Nanobody design against a bacterial ester cyclase

Target, a bacterial ester cyclase: MDNKMIVQRLVDEVINGRQLDVLDELCTPALAPKLRLAFMQFLEAFGDWRQTVVELVAEADTVVARFRCEGTQTGDWLGLPATGRRMRIDEVYFFRIENGRIVRLWGLEDTWTRRRQLAGEDARLGELGSLS

Starting nanobody, numbered sequentially along the chain: QVQLVESGGGLVQAGGSLRLSCAASGFTSPILLMAWYRQAPGKEREWVAAINLVFGTTKYADSVKGRFTISRDNAKNTVYLQMNSLKPEDTAVYYCYVFSNREYWGQGTQVTVSA

Co-folded model of the target and the binder:
Amino acid sequence: MDNKMIVQRLVDEVINGRQLDVLDELCTPALAPKLRLAFMQFLEAFGDWRQTVVELVAEADTVVARFRCEGTQTGDWLGLPATGRRMRIDEVYFFRIENGRIVRLWGLEDTWTRRRQLAGEDARLGELGSLS
Amino acid sequence: QVQLVESGGGLVQAGGSLRLSCAASGFTSPILLMAWYRQAPGKEREWVAAINLVFGTTKYADSVKGRFTISRDNAKNTVYLQMNSLKPEDTAVYYCYVFSNREYWGQGTQVTVSA
């Protein structure tokens, strides 16, 4: 299974499918419980969370993914009480994969746009943000 | 085919109660979230309550905490909103929201609370 498919399965099965036990197949034993906790927290806060792989690039042991993420804040998250407001942003993550398992990841999220959207501001960067 | 059928709206005096129902049918993917929103004339649609079916948690907007209760009948795929101690400010069209493979919205049911 190539490294891109590991990241695609993370999105389709774990995040969108809510199958958190699949992390044990896709991640090292050191990483899996950390990601499980993180995913449980945000999936509880955004009960309708959906994540789409927009772009996926792989070279050697690294996969870089751009995700389109959307959901409605129907739970408490990061000290912010549930607002019922919708967010839609892009995120970019770098995955390092060794022996068919994710060993670490690092990413940048459009946290400013997300914060503005959840505060009720009209911040539609994802709809306006493609420049070509 | 997916259907959401809302019922239970109507006219009630302030301090009264209503129970809204939303019967969900035709889903082939698991339902992940059920929620209620409302929209008063001239205002934006606002969230009222939600039940996260994956984690079993319920949450409420501050304006309705302690007065409204969301619940589900698992056997019937029906979500309820018990609305107690109703105020004129609760007057709105109430919409059922269900998320599974994508979002689905009901057609809305009118709730009118007279002073």

All structures and binding outcomes described here are computed predictions, not measurements.

Round 1. N52Y and F55H, both in the nanobody's CDR2, give a far poorer predicted binder than the starting design. Originally, Asn52 hydrogen-bonds to the backbone of target Leu43, and Phe55 packs against Met40, Leu43 and Glu44 on the same target helix. The variant has no reliable pose. Either the bulk of tyrosine or the polarity of histidine could be responsible.

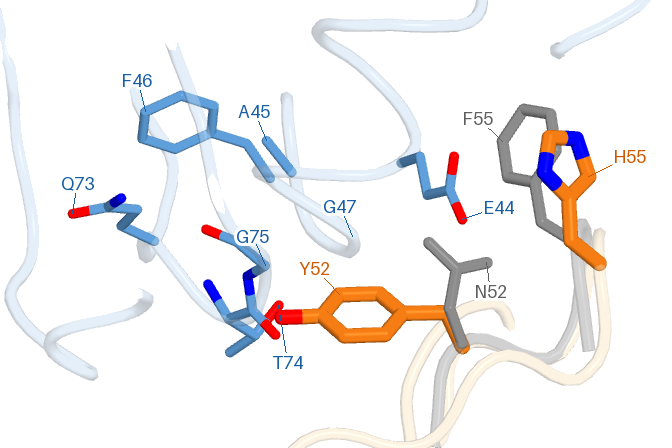
N52Y and F55H overlaid on the earlier pose near target Glu44, Gly47 and Thr74, with old side chains gray, new ones orange and target residues blue. Throughout, dashed lines are the polar contacts of just the one model drawn; only those that persist from model to model count as bonds in the text.

Round 2. N52F with F99R is computed to be strongly unfavorable. Phenylalanine cannot make the side-chain hydrogen bond of Asn52. In CDR3, Phe99 lies against target Asp48 and Arg50, where an arginine would meet both an opposite and a like charge. The model cannot place this variant with confidence, and the two effects are not separable.

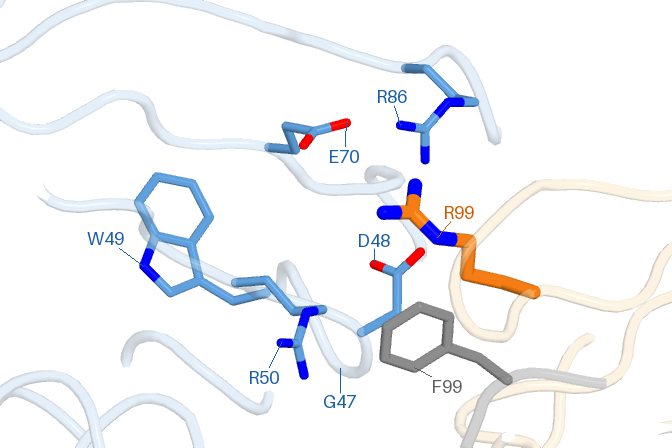
F99R beside target Asp48, Arg50, Glu70 and Arg86.

Round 3. With A50G and F55K, the nanobody is much less likely to bind, by the model, and has no dependable pose. Glycine removes the CDR2 methyl group that touches target Thr74. Lysine might complement target Glu44, but it also brings a charge to the nonpolar Met40 and Leu43, plausibly a poor exchange for the phenyl ring.

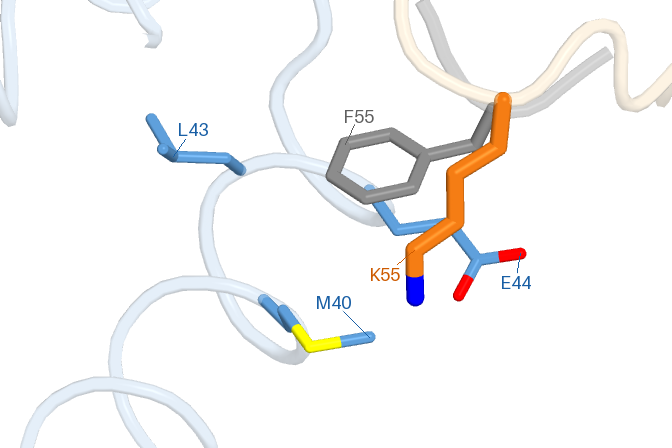
F55K overlaid on the earlier pose, with target Met40, Leu43 and Glu44.

Round 4. T57E and F99D produce a much poorer predicted binder. Thr57 in CDR2 only grazes target Glu44, while Phe99 rests partly on target Asp48, so each mutation puts an acid near another acid. Repulsion is a reasonable guess, although no trustworthy pose emerges to support it.

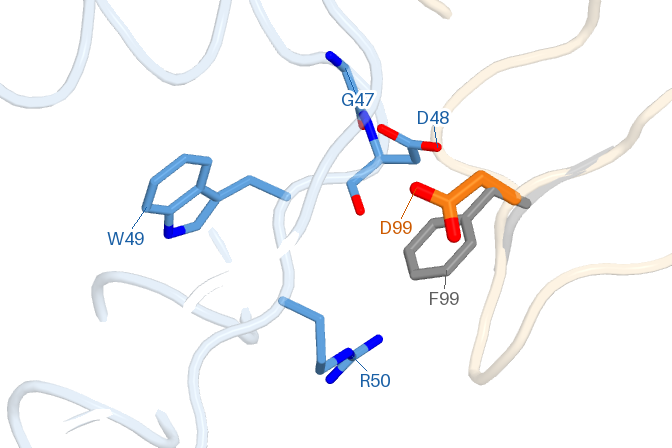
F99D with target Gly47, Asp48, Trp49 and Arg50.

Round 5. The pairing of L33R and F99V is computed to be highly unfavorable. Leu33 in CDR1 sits against target loop residues Gly47, Asp48 and Thr74, where arginine may be too long. Valine has less reach than Phe99 toward target Asp48 and Arg50. The binding mode becomes uncertain, and the starting design remains the current lead.

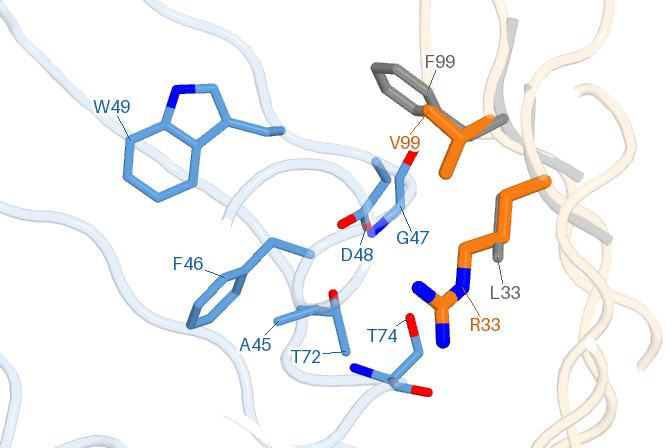
L33R and F99V overlaid on the earlier pose, around target Gly47, Asp48 and Thr74.

Round 6. N101D alone makes the nanobody far more likely to bind, by the model. Asn101 in CDR3 hardly reaches target Arg50, whereas Asp101 forms a backbone hydrogen bond with it. The added negative charge may help settle CDR3 beside this basic strand residue, though no salt bridge is seen. Elsewhere, nanobody Lys59 gains contact with target Gly75, and nanobody Leu33 loses contact with Asp48. This variant becomes the current lead.

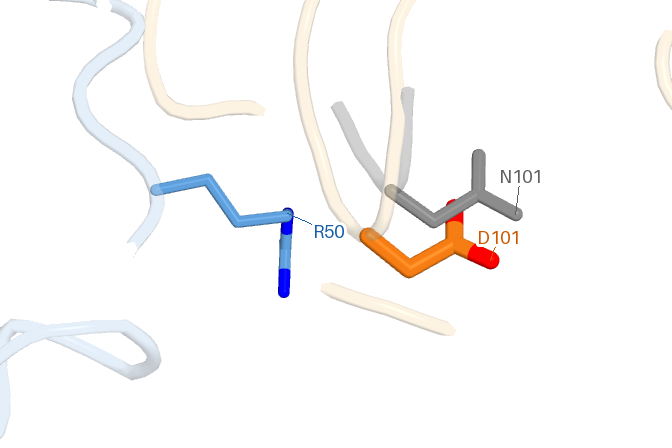
N101D next to target Arg50.

Round 7. L32Y and L33R in CDR1 yield a far poorer predicted binder than the current lead, with no convincing pose. In the lead, Leu32 leans on target Arg18 and Leu33 on target Gly47. Both replacements are larger and may crowd these loops. Arg33 also appears in round 5, which casts suspicion on it without isolating its effect.

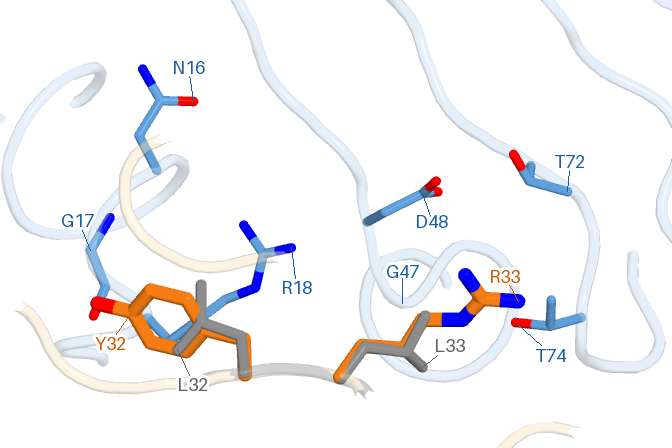
L32Y and L33R overlaid on the earlier pose, near target Arg18, Gly47 and Asp48.

Round 8. F55H, now on its own, is computed to be strongly unfavorable. The Phe55 packing against target Met40, Leu43 and Glu44 gives way to an unresolved pose. Histidine keeps a flat ring but is smaller and more polar, suggesting that this helical patch needs a hydrophobic partner and that aromaticity is not enough.

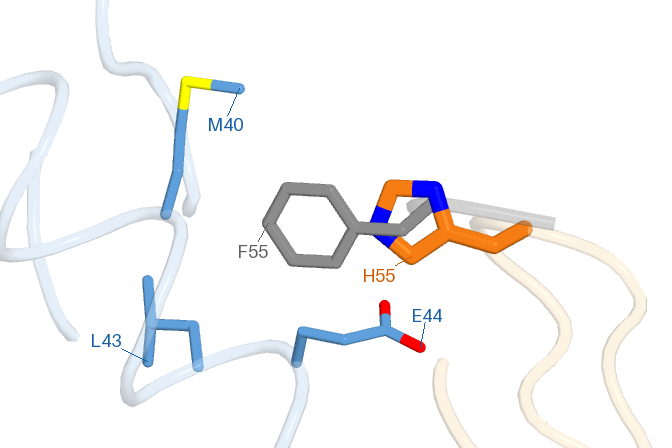
F55H facing target Met40, Leu43 and Glu44.

Round 9. F55Y together with F99V leaves the nanobody much less likely to bind, by the model. Tyrosine adds a hydroxyl to the ring that covers target Met40 and Leu43, while valine removes the ring over target Asp48 and Arg50. No reliable pose results. Because F99V also figures in round 5, the loss cannot be pinned on tyrosine.

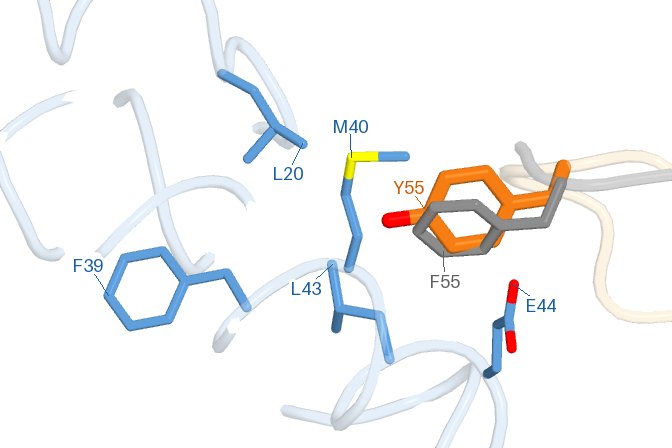
F55Y among target Leu20, Phe39, Met40, Leu43 and Glu44.

Round 10. Combining N52F and R102A gives a much poorer predicted binder that the model cannot dock confidently. Arg102 in CDR3 only brushes target Arg50, whereas Asn52 hydrogen-bonds to the target's Leu43 backbone. That makes N52F the likelier cause, though the pair does not prove it.

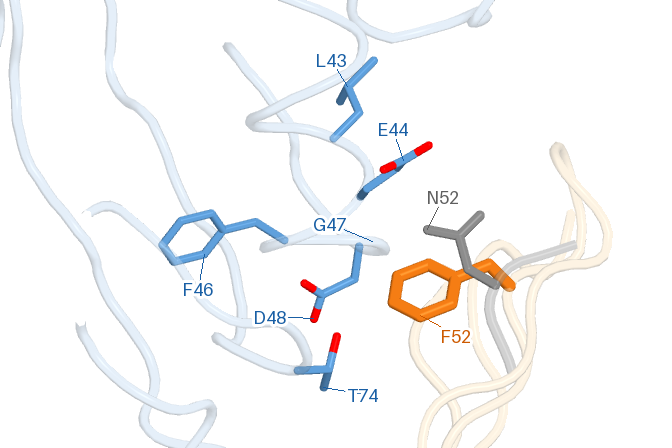
N52F near target Leu43, Glu44, Gly47 and Thr74.

Round 11. T57S with R102G is computed to be roughly neutral. In the current lead, Thr57 hydrogen-bonds to target Glu44, and serine keeps that bond. Gly102, like the arginine, scarcely meets target Arg50. Nanobody Phe55 gains target Leu20, and nanobody Lys59 switches its salt bridge from Asp76 to Glu44. Meanwhile, nanobody Ala50 leaves Thr74, and nanobody Glu103 approaches the like-charged Asp48. These shifts may offset one another, and neither mutation is carried forward.

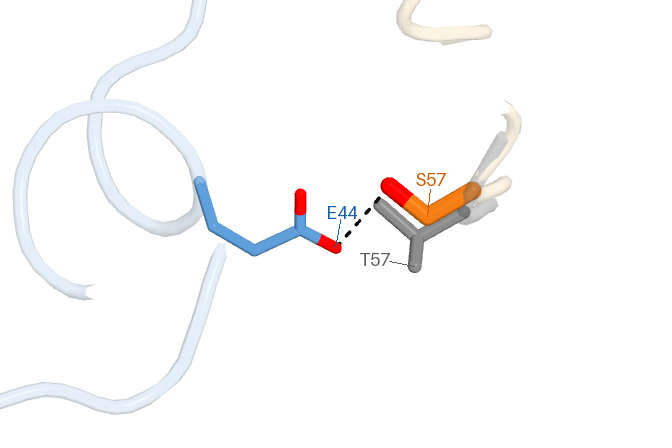
T57S beside target Glu44.

Round 12. By the model, N52R makes the nanobody far less likely to bind. The short amide that reaches the backbone of target Leu43 becomes a long, charged side chain, and the pose is no longer well defined. Arginine can donate hydrogen bonds, so length and geometry probably matter here as well.

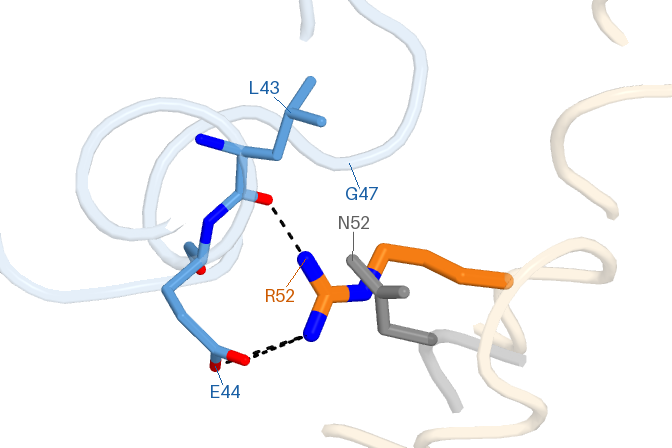
N52R with target Leu43, Glu44 and Gly47.

Round 13. The single mutation N52F gives a far poorer predicted binder, without a credible pose. It is therefore enough to account for round 10. Every replacement tried at 52 is bulkier than asparagine, consistent with a confined site where a small polar group meets the backbone of target Leu43.

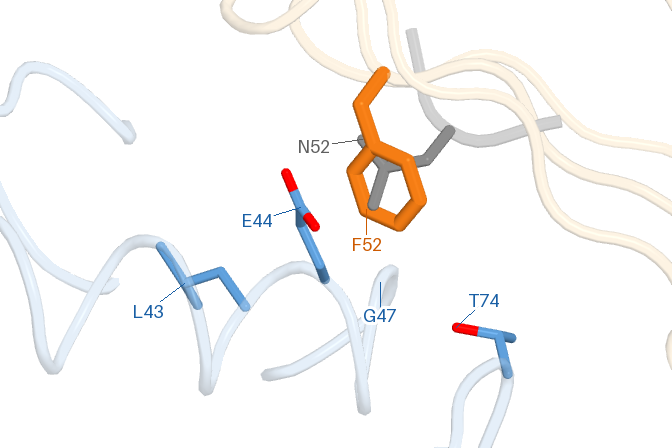
N52F alongside target Leu43, Glu44, Gly47 and Thr74.

Round 14. Y97W, at the base of CDR3, is computed to be very unfavorable. Tyr97 both packs against target Asp48 and hydrogen-bonds to it, while the tryptophan variant has no settled pose. The wider indole ring probably cannot put its donor where tyrosine holds its hydroxyl.

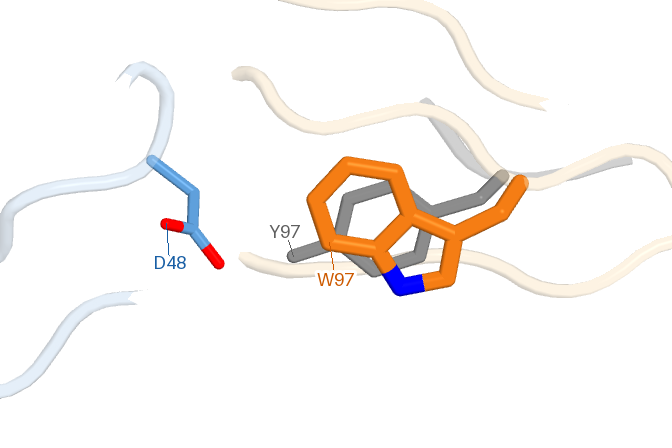
Y97W next to target Asp48.

Round 15. F55L and Y97R make a poorer predicted binder, though the drop is smaller than in round 14. Leu55 still packs against target Met40, Leu43 and Glu44, fitting the apparent preference for a nonpolar side chain. Arg97 forms a salt bridge with target Asp48 but sits near the like-charged target Arg86. Nanobody Glu103 gains a salt bridge to Arg86, and nanobody Lys59 loses its own to Asp76. Repulsion or the loss of either ring could explain the decline, and the current lead stands.

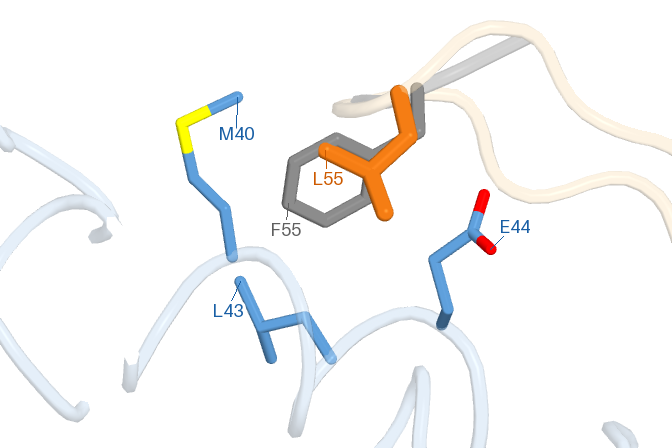
F55L against target Met40, Leu43 and Glu44.

Round 16. L33N with T57S is computed to be favorable. Where Leu33 touches only target Gly47, Asn33 also reaches Asp48, and a compact polar group may suit that acidic loop. Ser57 preserves the hydrogen bond to target Glu44, and nanobody Phe55 again picks up Leu20, as in round 11. The neutral result there hints that L33N drives this gain, but neither mutation is tested alone. Both enter the current lead.

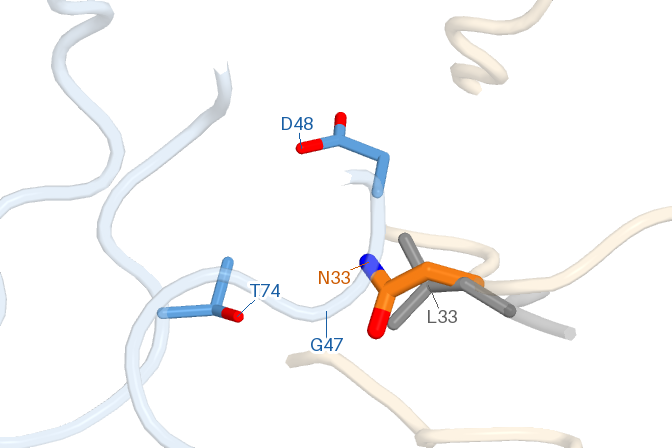
L33N near target Gly47, Asp48 and Thr74.

Round 17. N33H and E103Y give a better predicted binder than the current lead. His33 keeps the asparagine's contacts with target Gly47 and Asp48. In CDR3, Glu103 packs against target Arg86 and forms a salt bridge with it. Tyr103 instead hydrogen-bonds to Arg86 and the Asp48 backbone, while lying across target Asp48, Arg50, Glu70 and Arg86. Nanobody Trp47 loses contact with target Thr83. The broader coverage by tyrosine plausibly outweighs the lost salt bridge, although His33 may also contribute. Both mutations are kept.

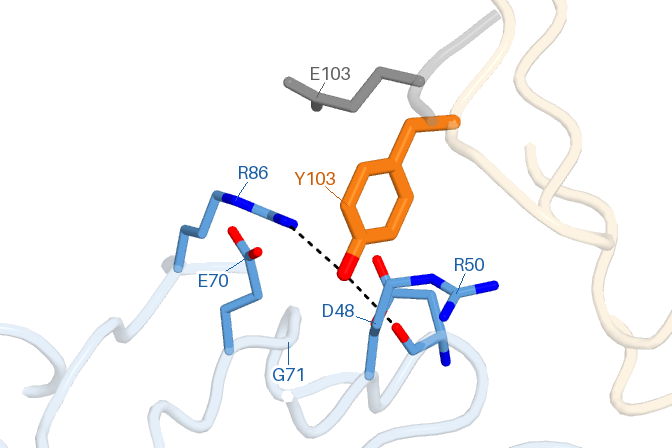
E103Y with target Asp48, Arg50, Glu70 and Arg86, the earlier nanobody overlaid on the new pose.

The best design overall comes from round 17 and carries L33H, T57S, N101D and E103Y relative to the start. It is a far better predicted binder than the starting nanobody, with a confidently modelled interface.

Final nanobody: QVQLVESGGGLVQAGGSLRLSCAASGFTSPILHMAWYRQAPGKEREWVAAINLVFGSTKYADSVKGRFTISRDNAKNTVYLQMNSLKPEDTAVYYCYVFSDRYYWGQGTQVTVSA

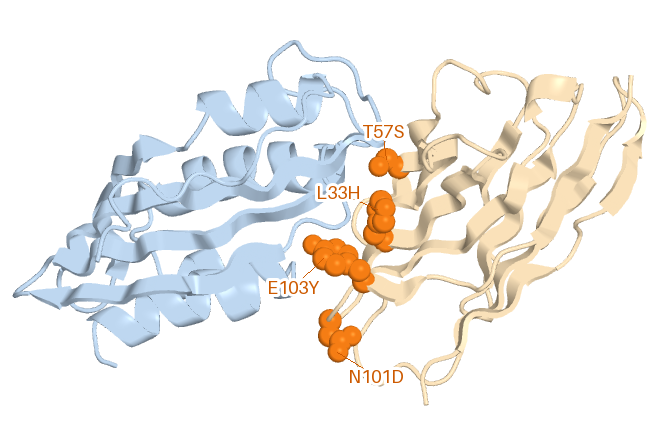
The whole final complex, with the target pale blue, the nanobody pale orange and the side chains that differ from the start as orange spheres.

At the target's helical patch, the predictions favor a hydrophobic side chain at nanobody position 55, with phenylalanine the best tried, covering Leu20, Met40, Leu43 and Glu44. Beside it, they favor the small amide of Asn52 for the Leu43 backbone and a hydroxyl at 57 for Glu44. Nanobody Leu32 and Val54 rest on target Arg18, while framework Trp47, Ala50 and Lys59 gather around target Thr74, although none of these is varied alone.

Around target Asp48, Arg50, Glu70 and Arg86, the predictions favor aromatic rings that span mixed charges, together with well-placed hydrogen bonds. Nanobody Tyr97, Phe99 and Tyr103 supply the rings, and Asp101 beside target Arg50 is the one gain traced to a single mutation. Position 33 accommodates asparagine or histidine against the Gly47 loop, while the side chain at 102 appears dispensable.

The clearest things to avoid, by the model, are bulky residues at 52, histidine at 55 and tryptophan at 97. Arginine at 33 or 97, lysine or tyrosine at 55, glutamate at 57 and replacements of Phe99 also look unfavorable, but that evidence comes only from paired mutations.